The target is a DUF4936 domain-containing protein from Betaproteobacteria, possibly a single domain of it.

Target sequence: MPCSYYIYYRVDLATAAASEARIRELLTAVLKTTGVRGRLMKKRNEPNLWMEVYENVANEAKFEWELAEAVEHLKVQELLLPGTPRHIECFQPQ

Starting nanobody, numbered sequentially along the chain: QVQLQESGGGLVQAGGSLRLSCAASGRQFWQKRTGWFRQAPGKEREFVAAIEVGKGKTYDADSVKGRFAISRDNAKNTVYLQMNSLKPEDTAVYYCAALEIERGDGGEKLMFYWGQGTQVTVSS

Predicted starting complex, target first:
Amino acid sequence: MPCSYYIYYRVDLATAAASEARIRELLTAVLKTTGVRGRLMKKRNEPNLWMEVYENVANEAKFEWELAEAVEHLKVQELLLPGTPRHIECFQPQ
Amino acid sequence: QVQLQESGGGLVQAGGSLRLSCAASGRQFWQKRTGWFRQAPGKEREFVAAIEVGKGKTYDADSVKGRFAISRDNAKNTVYLQMNSLKPEDTAVYYCAALEIERGDGGEKLMFYWGQGTQVTVSS
Repeated sequence: MPCSYYIYYRVDLATAAASEARIRELLTAVLKTTGVRGRLMKKRNEPNLWMEVYENVANEAKFEWELAEAVEHLKVQELLLPGTPRHIECFQPQ
Repeated sequence: QVQLQESGGGLVQAGGSLRLSCAASGRQFWQKRTGWFRQAPGKEREFVAAIEVGKGKTYDADSVKGRFAISRDNAKNTVYLQMNSLKPEDTAVYYCAALEIERGDGGEKLMFYWGQGTQVTVSS
């Protein structure tokens, strides 16, 4: 049963353009290794809150593994507003 | 942190079988999944199989489906990969890997850990 991933975090607006570029590299890397095309969304009226959306993931174990490796390789944690987390939520269709 | 140690690799004839083991040691922590990846020379690393903590749901790559079986011994904190009907294209370094959810003040975070790898060579 496929799962959709919603991954959200806060970024430092002072470096938002560079951060967006690196997140788009992340989306590209994940697509290459998993075949899952992600999207980057930003919360309306809260521009430092970003969400990556990856829908209908068939092999959760492979996806989570490849995502975690790409996050480490691209140093995505360095983009976050200091002291704030990268949240990961997984939802199944009903 | 978790340390992962693979064993059981070696040389085997095509059509043969081999069983890999991955023992976890170090600080006890909550694991989400443990599994195996492999990498042949000059190729990208590929997912092989994984097993969830708890109910033991398994995942496997299409290329090994029906030939490899993953299992876990919770008492020994060890994960096994039974590899049957081996083919020369299964030749690779096999890495044990663990996926953990770390929960802290700021929420949840997926972390992963790699073993050092064990060589599997399948001759024709």

All structures and outcomes here are computed, so the verdicts reflect predicted interfaces and not measured affinities.

## Trial 1: Lys55→Asn

The first mutation replaces the binder's Lys55, in CDR2, with a shorter, neutral asparagine. The starting design has no dependable placement on the target, so the lysine has no known partner. The variant comes out about level in the prediction. Its placement is just as uncertain, and the starting design is retained.

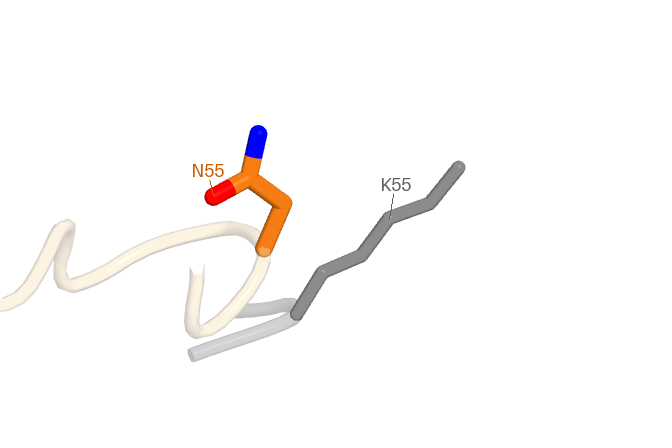
Lys55→Asn, with no target residue near enough to draw; close-ups show the old side chain in gray, the new one in orange and target residues in blue. In every panel, a dashed line is a polar contact in that particular model; the description keeps to bonds found in a majority of the models.

## Trial 2: Leu110→Tyr

Leu110, in the binder's CDR3, also has no assignable contacts when it becomes tyrosine. The prediction puts this variant neither ahead nor behind. The complex remains unsettled, so the trial says little about what this position prefers, and leucine stays.

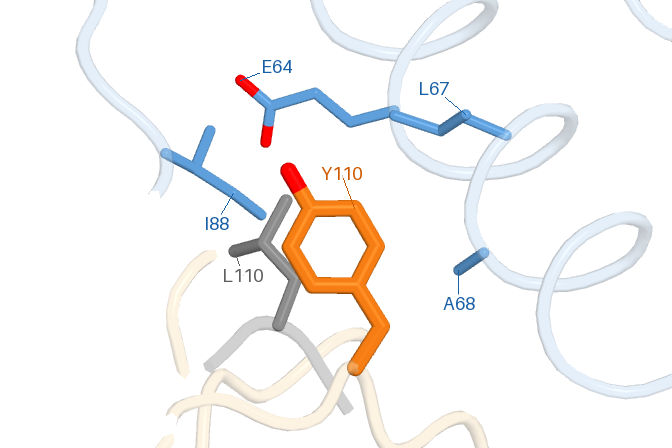
Leu110→Tyr, with target Glu64, Leu67, Ala68 and Ile88.

## Trial 3: Arg33→Tyr

In CDR1, the binder's Arg33, likewise without a reliable partner, gives way to tyrosine. This design comes out far ahead in the prediction and becomes the best design so far.

The nanobody now takes a definite position. Tyr33 lies against Ala61, Glu64 and Trp65 on a target helix and hydrogen-bonds to Glu64. A rigid ring with a polar tip probably suits this patch better than a flexible, charged arginine, because it can cover the nonpolar surface while still offering the carboxylate a partner.

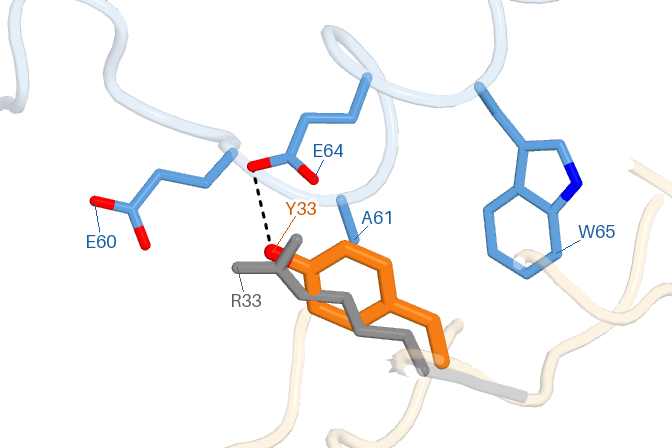
Arg33→Tyr, with target Glu60, Ala61, Glu64 and Trp65.

## Trial 4: Tyr59→Arg

The binder's Tyr59, in CDR2, rests on target Asn59, Glu60 and Ala61 and hydrogen-bonds to Glu60. With arginine in its place, the design falls far behind in the prediction, and the mutation is dropped.

Arg59 still touches Asn59 and Ala61 and forms a salt bridge with Glu60. However, binder Tyr33 loses both its packing and its hydrogen bond with target Glu64, and binder Glu108 no longer bonds to the backbone of target Ile88. The ring seems to help seat the whole nanobody, a role that charge pairing does not replace.

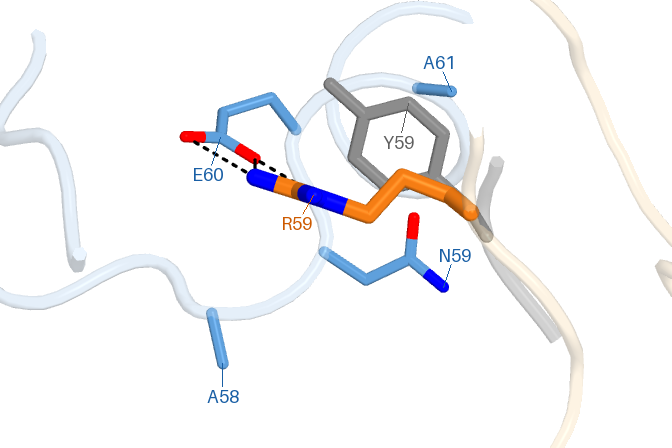
Tyr59→Arg, with target Ala58, Asn59, Glu60 and Ala61.

## Trial 5: Glu108→Pro

Proline is tried at Glu108, a CDR3 residue that makes a backbone-to-backbone hydrogen bond with target Arg86 and also bonds to the backbone of target Ile88. The variant comes out behind in the prediction, so glutamate stays.

Pro108 has no lasting contact with the target. Binder Gly106 also loses its backbone bond to Arg86, binder Leu110 leaves Ile88, and the salt bridge from binder Lys57 to target Glu60 disappears. Proline has neither a backbone NH nor a polar side chain, which probably makes it a poor partner for this target strand.

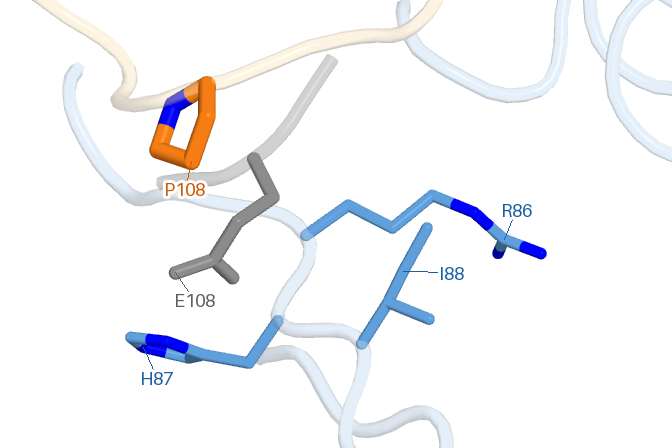
Glu108→Pro, with target Arg86, His87 and Ile88.

## Trial 6: Gly106→His

Gly106 in CDR3, whose backbone hydrogen-bonds to that of target Arg86, is changed to histidine. The prediction places this design ahead, and it takes over as the best design so far, carrying Tyr33 and His106.

His106 keeps the same backbone bond and adds no other, so the contacts do not explain the gain. One possibility is that a residue less flexible than glycine steadies the loop against the strand.

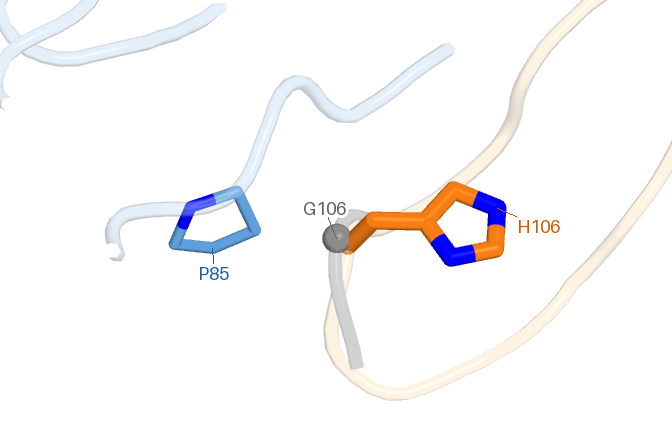
Gly106→His, with target Pro85.

## Trial 7: Phe112→Pro

The binder's Phe112, in CDR3, covers Ala68, Glu69 and Glu72 on the target helix. Exchanging it for proline leaves the design roughly level in the prediction, and phenylalanine is retained.

Pro112 touches the same residues, suggesting that this patch does not require an aromatic ring. Elsewhere, binder Lys109 gains a salt bridge with target Glu72 and binder Trp114 meets target Glu69. The Lys57 salt bridge is lost, as are the hydrogen bonds from Glu108 to target His87 and Ile88. These gains and losses may roughly cancel.

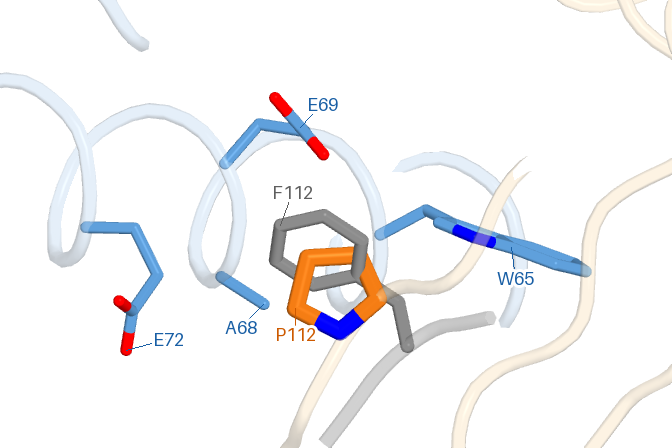
Phe112→Pro, with target Trp65, Ala68, Glu69 and Glu72.

## Trial 8: Asp105→Gly

This mutation removes the side chain of Asp105, a CDR3 residue that only grazes target Pro85. In the prediction the two designs finish about even, and aspartate stays. Gly105 brushes Pro85 just as lightly, so the acidic group appears to contribute little.

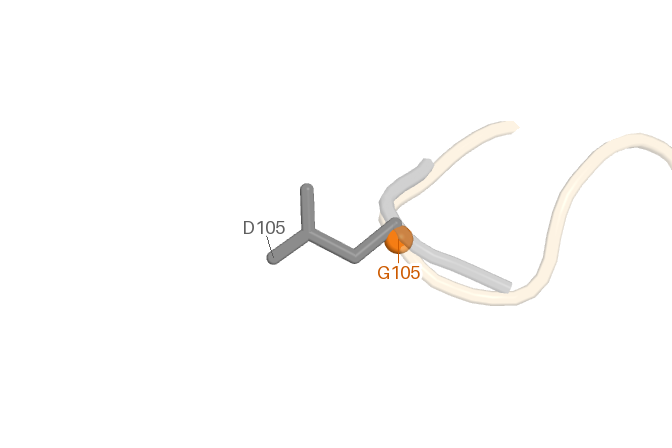
Asp105→Gly, with no target residue near enough to draw.

## Trial 9: Ala97→Phe

At the base of CDR3, the binder's Ala97 sits against target Trp65. Enlarged to phenylalanine, it yields a design that comes out far behind in the prediction and is set aside.

Phe97 still contacts Trp65, and binder Arg45 and Phe112 now reach it too. But Tyr33 loses its contact with Trp65 and its hydrogen bond to Glu64, while binder Phe47 gives up target Asn59 and gains Ala61. The added ring probably crowds the space the tryptophan occupies, shifting the interface at the expense of Tyr33.

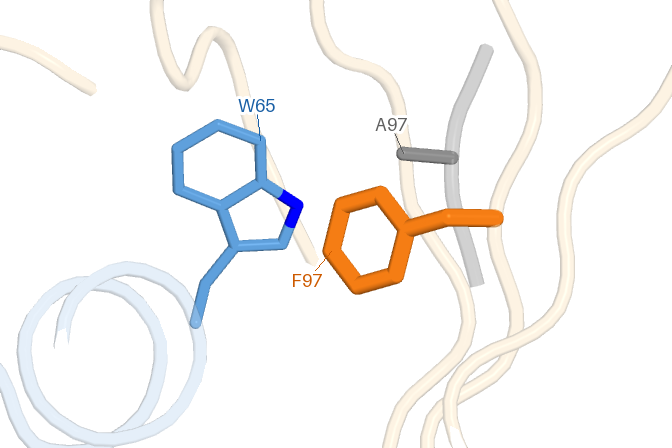
Ala97→Phe, with target Trp65.

## Trial 10: Lys32→Tyr

The binder's Lys32, in CDR1, forms a salt bridge with target Glu64 and is here replaced by tyrosine. The prediction leaves this variant far behind, so lysine is kept.

Tyr32 finds no stable partner. Binder Phe47 also comes off Trp65, and the Lys57 salt bridge and His106 backbone bond are lost. Although tyrosine works next door at position 33, position 32 seems to need a long, positive side chain that can reach Glu64.

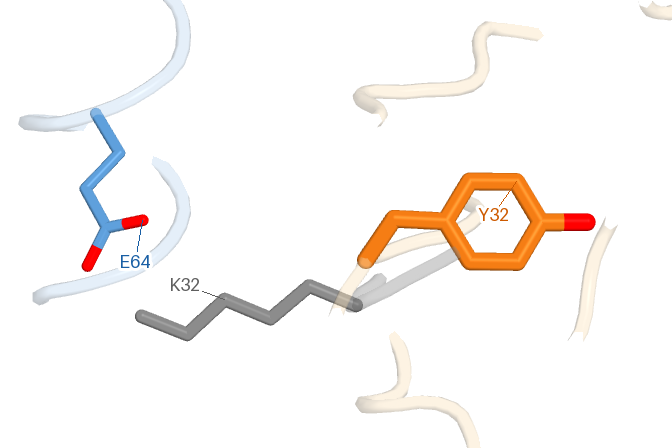
Binder Lys32→Tyr, with target Glu64.

## Trial 11: Ala50→Asn

Asparagine replaces Ala50, a CDR2 residue in contact with target Trp65. The result is far behind in the prediction, and alanine remains.

Asn50 still touches Trp65, but the surroundings rearrange. Binder Phe37, Leu99 and Phe112 pick up target Glu69, Ala68 and Trp65, respectively. Meanwhile Phe47 leaves target Asn59, and target Glu60 loses its packing with Tyr59 and its salt bridge with Lys57. A larger, polar amide is probably hard to accommodate against the tryptophan, and the new contacts do not appear to compensate.

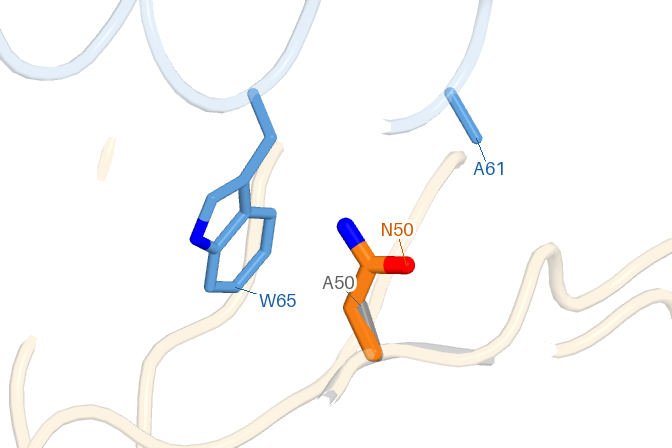
Ala50→Asn, with target Ala61 and Trp65 and the old binder superimposed on the new pose.

## Trial 12: Gly107→Ser

Gly107 in CDR3 skims target Pro85, Arg86 and His87. When it becomes serine, the design slips behind in the prediction and is not carried forward.

Ser107 settles against Pro85, and Phe47 gains target Ala61. However, both flanking residues, His106 and Glu108, lose their backbone bonds to Arg86, and the Lys57 salt bridge goes too. Glycine may allow a close approach or a backbone shape that lets its neighbours pair with the strand.

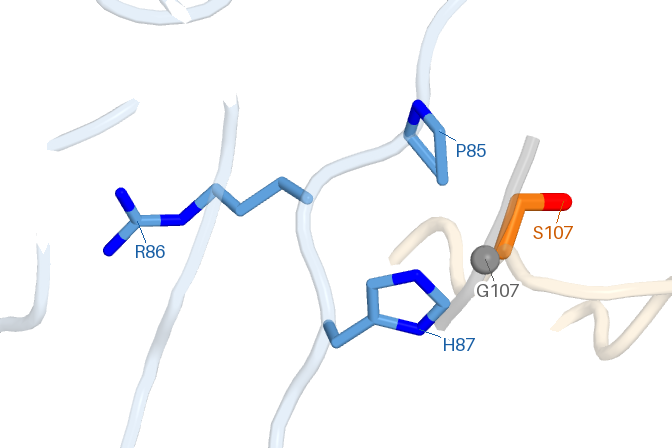
Gly107→Ser, with target Pro85, Arg86 and His87.

## Trial 13: Glu108→Trp

Tryptophan is now tried at the binder's Glu108. In the best design so far, this glutamate pairs with the backbone of target Arg86, hydrogen-bonds to His87 and the Ile88 backbone, and packs against Ile88. The variant comes out behind in the prediction, and glutamate is again kept.

Trp108 retains only the packing with Ile88. His106 gains target Gly83 and Phe112 gains Trp65, but Phe47 and Ala50 both leave Trp65, and Phe47 also leaves target Asn59. Together with the proline variant, this suggests that the position is valuable for hydrogen bonding to the strand, which bulk cannot replace.

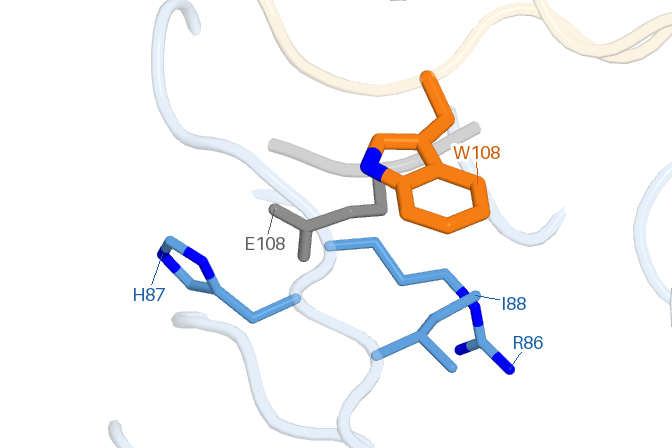
Glu108→Trp, with target Arg86, His87 and Ile88.

## Trial 14: Leu110→Ile

With the complex now defined, the binder's Leu110 spans target Glu64 and Ala68 on the helix and Ile88 on the strand. Its isomer isoleucine puts the design behind in the prediction, so leucine stays.

Of those contacts, Ile110 keeps only Ala68. Phe112 gains Trp65, while Phe47 and Ala50 lose it and Phe47 also loses target Asn59. Shape probably matters here, since isoleucine branches closer to the backbone and may not bridge helix and strand as well. The earlier tyrosine variant lacked a settled complex and offers no real comparison.

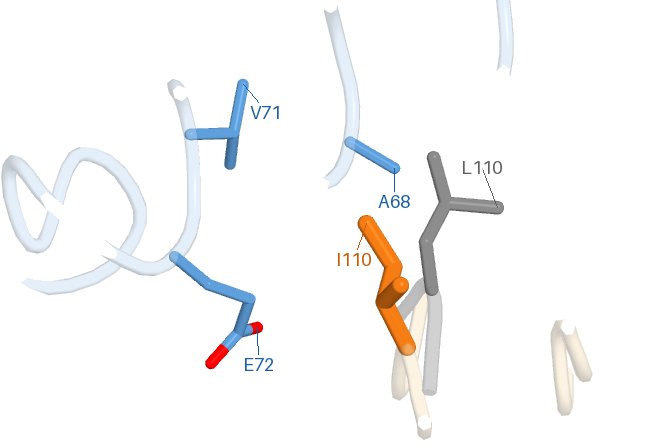
Leu110→Ile, with target Ala68, Val71 and Glu72 and the old binder superimposed on the new pose.

## Trial 15: Thr34→Gln

The binder's Thr34, in CDR1, makes only glancing contact with target Trp65 and is changed to glutamine. Ahead in the prediction, this variant becomes the best design so far, adding Gln34 to Tyr33 and His106.

Gln34 touches Trp65 just as faintly, so direct contacts do not account for the improvement. An indirect effect on neighbouring Tyr33 is possible but untested.

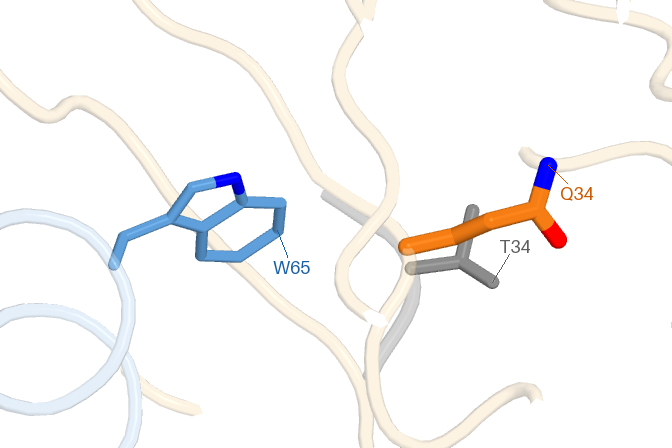
Thr34→Gln, with target Trp65.

## Trial 16: Asp105→Gly

Asp105, still at the fringe of target Pro85, is changed to glycine again, this time alongside Gln34. The design comes out about level in the prediction, and the mutation is not adopted. Gly105 keeps the same marginal contact, again suggesting that this side chain matters little.

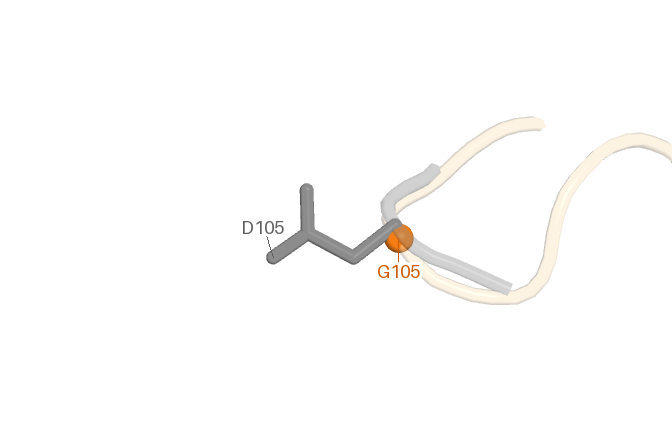
Asp105→Gly in the design carrying Gln34, with no target residue near enough to draw.

## What the predictions favor

The best design overall carries Arg33→Tyr, Thr34→Gln and Gly106→His. It comes out far ahead of the start in the prediction, with a confidently modelled interface.

Final sequence: QVQLQESGGGLVQAGGSLRLSCAASGRQFWQKYQGWFRQAPGKEREFVAAIEVGKGKTYDADSVKGRFAISRDNAKNTVYLQMNSLKPEDTAVYYCAALEIERGDHGEKLMFYWGQGTQVTVSS

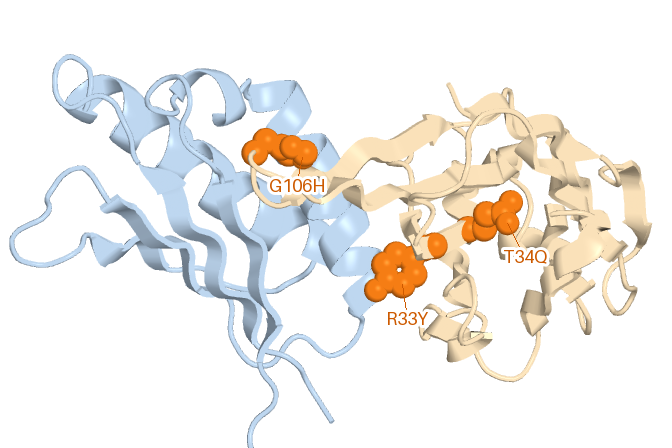
The final complex, with the target in pale blue, the binder in pale orange and the side chains that differ from the start as orange spheres.

The predictions favor a binder that surrounds target Trp65 with nonpolar and aromatic side chains, here Tyr33, Phe37, Phe47, Ala50, Ala97 and Leu99. Positions 50 and 97 do better as small alanines than with the larger residues tried. Along the same helix, target Glu64 is best served by a positive charge at binder position 32 and a hydrogen-bonding ring at 33, while target Glu60 and its neighbours prefer tyrosine to arginine at 59. Binder Glu44 also forms a salt bridge with the target's Lys32, though no trial tests it.

At the target strand from Arg86 to Ile88, the predictions favor hydrogen bonds from binder His106 and Glu108, with glycine between them and Leu110 linking the strand to the helix. Glutamine is preferred to threonine at 34 for reasons that remain unclear, and positions 105 and 112 tolerate the substitutions tried. The changes to avoid are those that crowd Trp65, remove a partner of Glu64 or pull CDR3 off the strand, even when they create new contacts elsewhere.